Fitting a nanobody to a PTS EIIB domain

How does a binder hold a surface where small, greasy side chains lie among charged ones? It has to cover the nonpolar patches without stranding the polar groups beside them. That is the problem posed by a site of helices and loops on a PTS EIIB type-3 domain-containing protein from unclassified Chloroflexota. Every structure and outcome here is a computed prediction, and none comes from an experiment.

The target: MGASADSSAALRVIMVCAGGMSSSLVEGHIRQAAEAVGLALDLRSMSVFELERIDFGLAPAVDVILVAPQVRFLRRSVERRTAPAGIAVLSIEPMDFGMADGEAILHKLLTATGRAPAARA

The starting nanobody: QVQLVESGGGLVQAGGSLRLACIASGRTSSIYIMAWFRQAPGKEREFVAAIFSSGYLIYYGESVKGRFTISRDNAKNTVYLQMNRLKPEDTAVYFCAARPREFRGRLDTVANYFWGQGTQVTVSS

Residues are numbered sequentially along each chain, not by an antibody scheme. Each mutant is made from the running best and compared with it.

1. The first mutant changes I to L at position 33 and L to I at position 57. The binder's I33 grazes target A36, while its L57 rests on target E103 and H107. Predicted affinity decreases, and the starting design stays. The pose shifts, with I57 lying against target E103 and L106, and the binder's D108 loses a hydrogen bond to the backbone of target A121. Either change could be responsible.

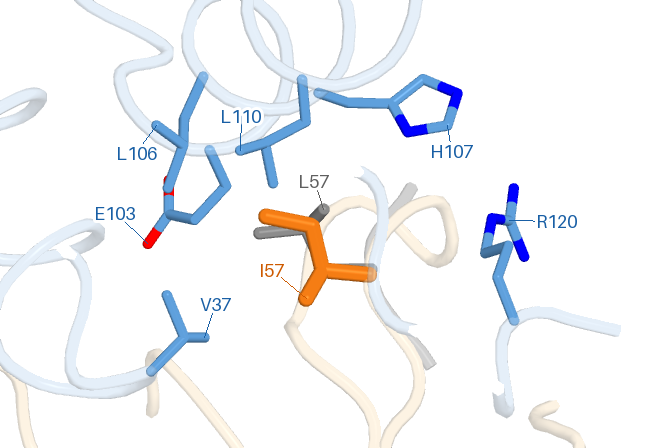
L to I at position 57 near target E103, L106 and H107, with the old side chain gray, the new one orange and target residues blue. Each close-up shows one of several predicted models, with close polar atoms joined by dashes; the text goes by what most predictions agree on, which may be fewer bonds.

2. Next come I to T at position 58 and R to S at position 104. The binder's I58 has no steady contact, but its R104 packs against target Q32 and forms a salt bridge with target E35. The pair is predicted to be helpful and becomes the running best. S104 hydrogen-bonds to Q32, T58 stays clear of the target, and the binder's F52 gains contact with target A33. The bridge looks dispensable, perhaps because exposed charges are already well served by water.

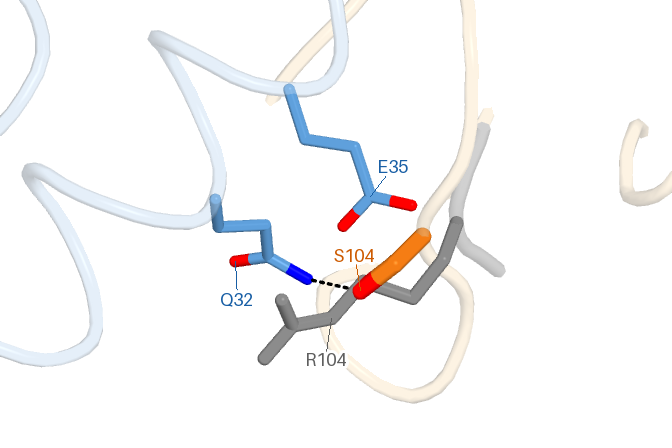
R to S at position 104, beside target Q32 and E35.

3. In CDR2, we have F to L at position 52 and S to K at position 54. The binder's F52 covers target A33, A36, V37 and E103, and its S54 brushes target D101, E103 and A104. This mutant ranks much lower. K54 packs against D101 and E103, and the loop gains backbone hydrogen bonds to E103. However, L52 touches only E103, and the binder's R101 loses its salt bridge to that glutamate. The new bonds may not repay these losses.

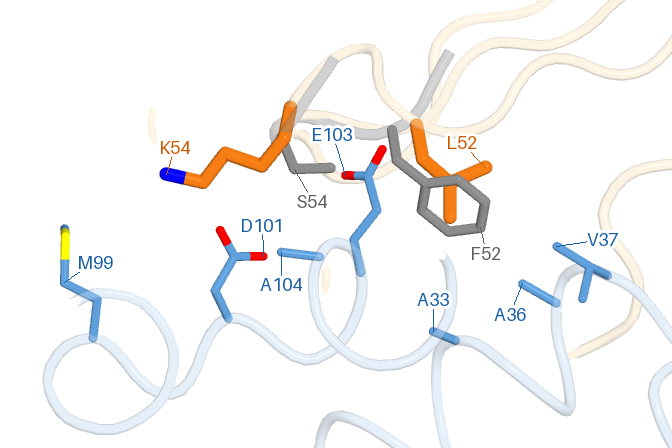
F to L at position 52 and S to K at position 54, with target A33, A36, V37, D101 and E103.

4. This mutant combines F to L at position 52, Y to L at position 56, Y to M at position 59 and L to A at position 107. On the target, F52 covers A33, A36, V37 and E103; Y56 meets A104 and H107; Y59 meets V37 and P117; and L107 packs on A36 and V37, with a backbone bond to A36. Predicted affinity increases, so all four are carried forward. L52 and L56 keep their predecessors' partners, M59 lies along target V37, A118 and A119, and A107 keeps the backbone bond. The binder's S53 and S54 gain hydrogen bonds to target E103. Since L52 lost most of these partners in mutant 3, its fit seems to depend on its neighbors. Trimming several bulky groups together may let the loops settle.

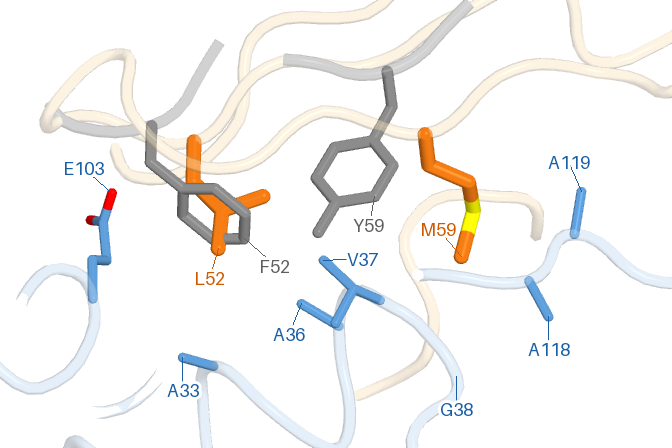
F to L at position 52 and Y to M at position 59, with target A33, V37, E103, A118 and A119.

5. Now the changes are Y to H at position 32 and S to Y at position 104. The binder's Y32 packs against target Q32 and E103 and hydrogen-bonds to the backbone of target A33; its S104 now only skims target Q32 and E35. The pair is predicted to destabilize the complex severely, and no reliable pose emerges. Histidine may be too short to replace the tyrosine's bond, though the added bulk at 104 could also matter.

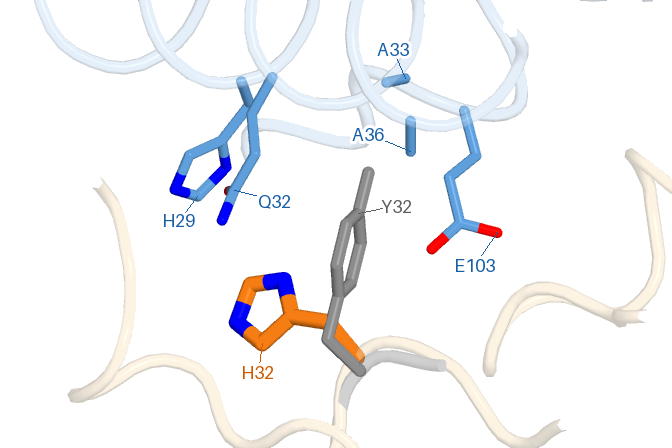
Y to H at position 32, overlaid on the earlier pose near target Q32, A33 and E103.

6. Here we have S to K at position 53, S to Q at position 104, G to N at position 105 and R to W at position 106. The binder's S53 hydrogen-bonds to target E103, its S104 and G105 lightly touch the target around E35, and its R106 bonds to the backbone of target A118 while lying against target R120. Predicted affinity is far lower, with no trustworthy structure. Every replacement is bulkier, so crowding is plausible but cannot be placed.

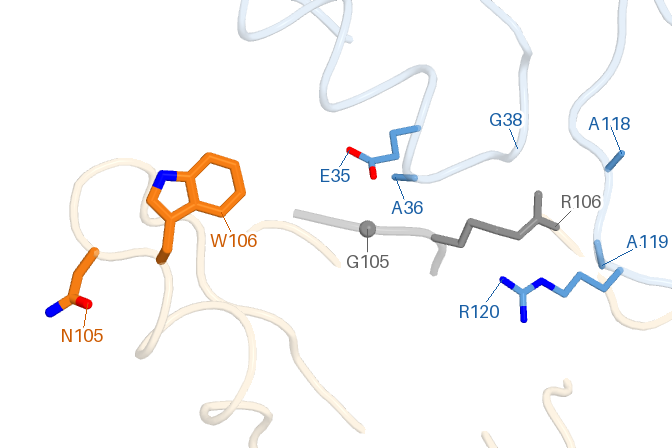
R to W at position 106 and G to N at position 105, overlaid on the earlier pose near target E35, A118 and R120.

7. This mutant takes Y to Q at position 32 and S to N at position 104. The tyrosine bonds to the backbone of target A33, while the serine grazes target Q32 and E35. It ranks far lower, and its placement is uncertain. Glutamine can donate a hydrogen bond but lacks the ring's reach and flat surface. As in mutant 5, the accompanying change at 104 clouds that explanation.

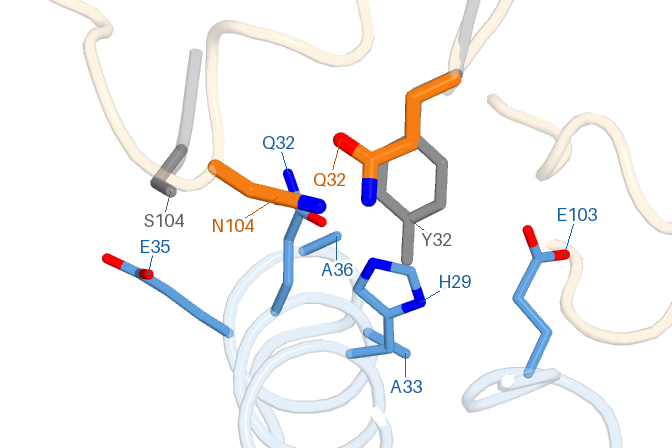
Y to Q at position 32 and S to N at position 104, overlaid on the earlier pose near target Q32, A33 and E35.

8. A reversion, L to F at position 52, comes with R to K at position 106. The binder's L52 covers target A33, A36, V37 and E103, and its R106 bonds to the backbone of target A118. These changes are predicted to be very harmful, leaving no dependable pose. Phenylalanine served in earlier designs, so either it no longer suits its new neighbors or lysine cannot match arginine's broader hydrogen-bonding group.

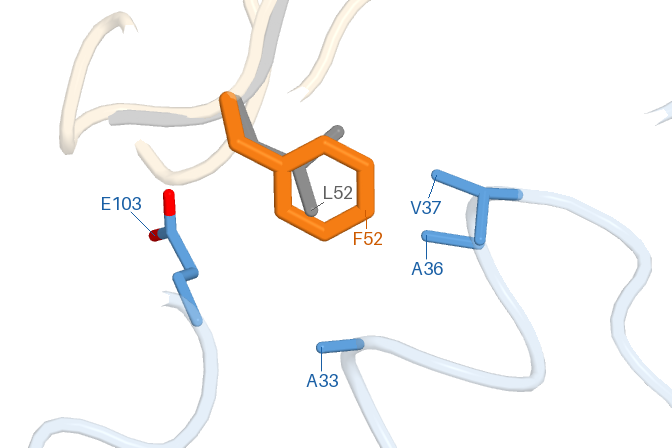
L to F at position 52, overlaid on the earlier pose near target A33, A36, V37 and E103.

9. The changes are L to R at position 56, M to Y at position 59, A to V at position 107 and A to E at position 111. On the target, L56 touches A104 and H107, M59 touches V37, A118 and A119, and the binder's A107 bonds to the backbone of A36. Its A111 has no steady partner. Predicted affinity decreases sharply. R56 lets go of target H107, and Y59 trades target V37 for P117 and bonds to the target backbone at A118 and R120. V107 packs on target A36, which L52 loses, and E111 finds no partner. Weaker nonpolar packing in CDR2 may be the cost.

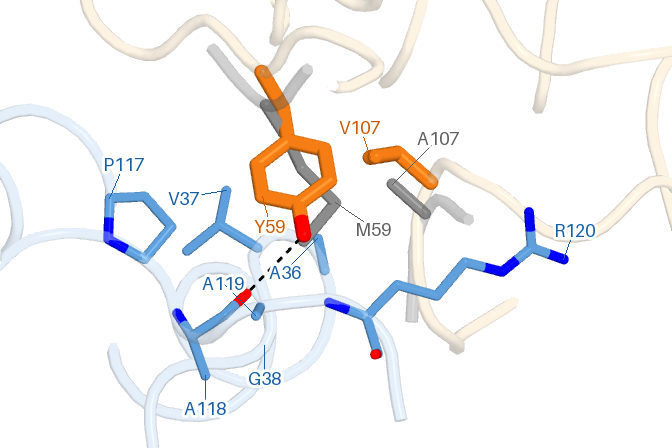
M to Y at position 59 and A to V at position 107, with target A36, V37, P117, A118 and R120.

10. Next are T to D at position 58 and D to S at position 108. The binder's T58 brushes target P117, and its D108 hydrogen-bonds to the backbone of target R120. The mutant ranks much lower and cannot be placed with confidence. Serine may fall short of that backbone, or the new charge at 58 may be unwelcome.

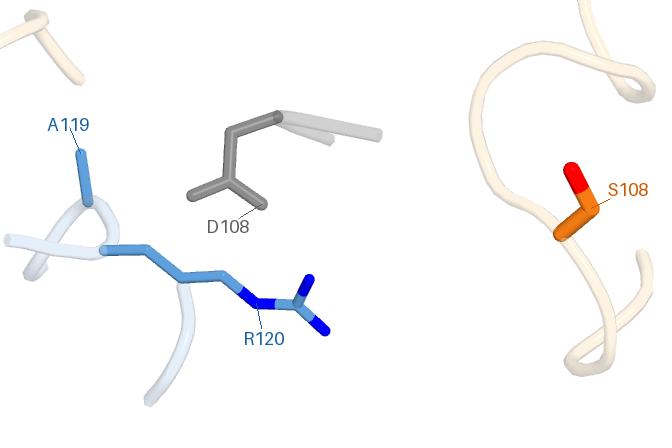
D to S at position 108, overlaid on the earlier pose near target A119 and R120.

11. Two asparagines enter: L to N at position 57 and F to N at position 103. The binder's L57 lies against target E103, L106 and H107, whereas its F103 only grazes target Q32. Predicted affinity is much lower, and the pose is unresolved. A polar amide probably suits the leucine's greasy seat poorly, although F103 might also help shape CDR3.

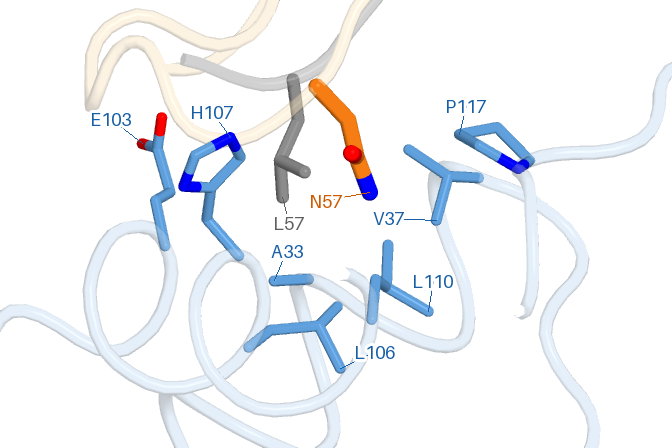
L to N at position 57, overlaid on the earlier pose near target E103, L106 and H107.

12. This mutant pairs Y to N at position 32 with L to P at position 57. The tyrosine contacts target Q32, A33 and E103, and the leucine contacts target E103, L106 and H107. Together the changes are predicted to destabilize the complex greatly, with no credible pose. Asparagine lacks tyrosine's reach, and proline constrains the backbone and removes its NH, so either could disturb the fit.

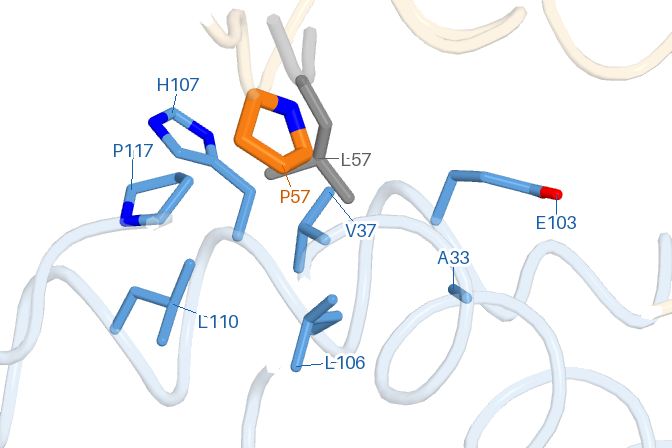
L to P at position 57, with target E103, L106 and H107.

13. In CDR3, we have G to I at position 105 and A to D at position 107. The binder's G105 skims target E35 and A36, and its A107 makes a backbone-to-backbone hydrogen bond with A36. The combination is predicted to be strongly harmful, and no convincing complex forms in the model. Isoleucine may restrict a turn that needs glycine, while aspartate would bring charge to a nonpolar patch.

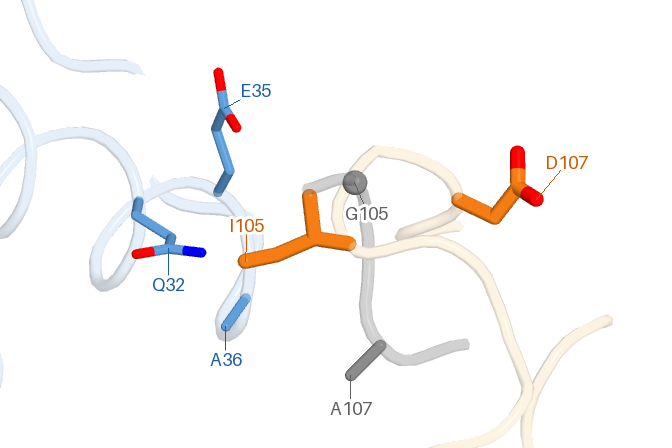
G to I at position 105 and A to D at position 107, with target Q32, E35 and A36.

14. The changes are S to Y at position 104 and G to E at position 105, two binder residues that lightly touch the target around E35. Predicted affinity decreases steeply. The pose shifts, leaving Y104 grazing E35 and E105 without a steady partner. The binder's R101 loses its hydrogen bond to target Q32 and its salt bridge to target E103. Repulsion from E35 or lost glycine flexibility could explain the movement.

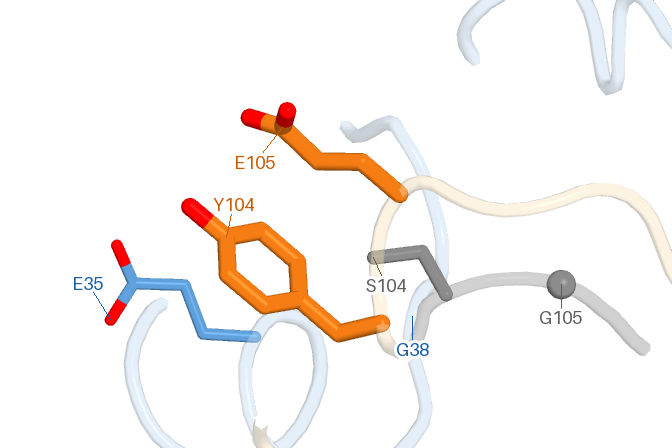
S to Y at position 104 and G to E at position 105 near target E35 and G38, with the old binder laid onto the new pose.

15. This mutant has S to K at position 54 and L to I at position 57. The binder's S54 hydrogen-bonds to target E103, and its L57 packs against target E103, L106 and H107. It ranks higher and becomes the running best. K54 forms a salt bridge with target D101, while I57 keeps the leucine's partners and adds target V37 and L110. Binder residues 53 through 57 now all make backbone hydrogen bonds to E103, though L52 gives up target A36. Both changes appeared earlier in lower-ranking mutants, so their value probably depends on each other or on the remodelled loops.

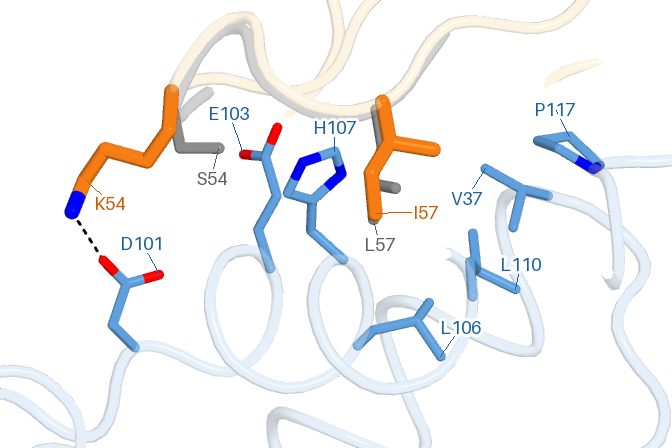
L to I at position 57 and S to K at position 54, with target V37, D101, E103, L106 and L110.

The overall best is mutant 15, which carries the changes from mutants 2 and 4 as well as its own. Its modelled interface is confident, and its predicted affinity is far higher than that of the starting design.

The final sequence: QVQLVESGGGLVQAGGSLRLACIASGRTSSIYIMAWFRQAPGKEREFVAAILSKGLITMYGESVKGRFTISRDNAKNTVYLQMNRLKPEDTAVYFCAARPREFSGRADTVANYFWGQGTQVTVSS

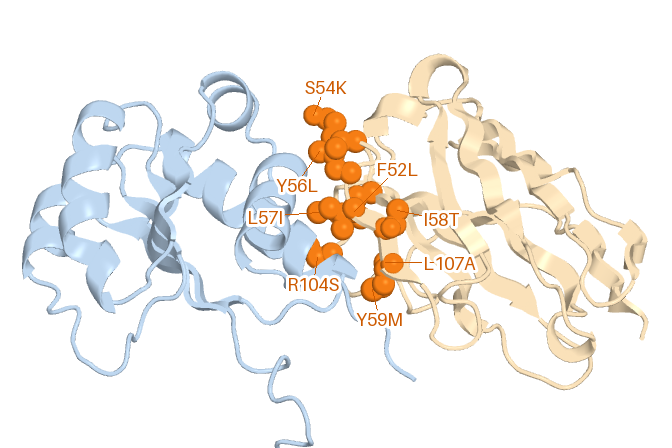
The whole final complex, with the target pale blue, the binder pale orange and side chains that differ from the start as orange spheres.

So what does this target want? The predictions favor a CDR2 whose backbone cradles target E103, with a lysine at binder position 54 reaching target D101. Around it they favor aliphatic side chains: the binder's L52 against target A33 and V37, L56 against target A104 and H107, I57 against target V37, L106 and L110, and M59 along target V37 and P117 to A119. These emerge in combinations, so none has a proven benefit alone.

Elsewhere the predictions favor keeping polar anchors: the binder's Y32 to the backbone of target A33, R101 to target Q32, and R106 and D108 to the target backbone at A118 and R120. A small residue at binder position 107 is enough for the backbone bond to target A36, and a salt bridge to target E35 appears unnecessary. The predictions argue against combinations that replace the binder's Y32 or G105, put asparagine or proline at its position 57, or bring charge to its positions 56 and 107.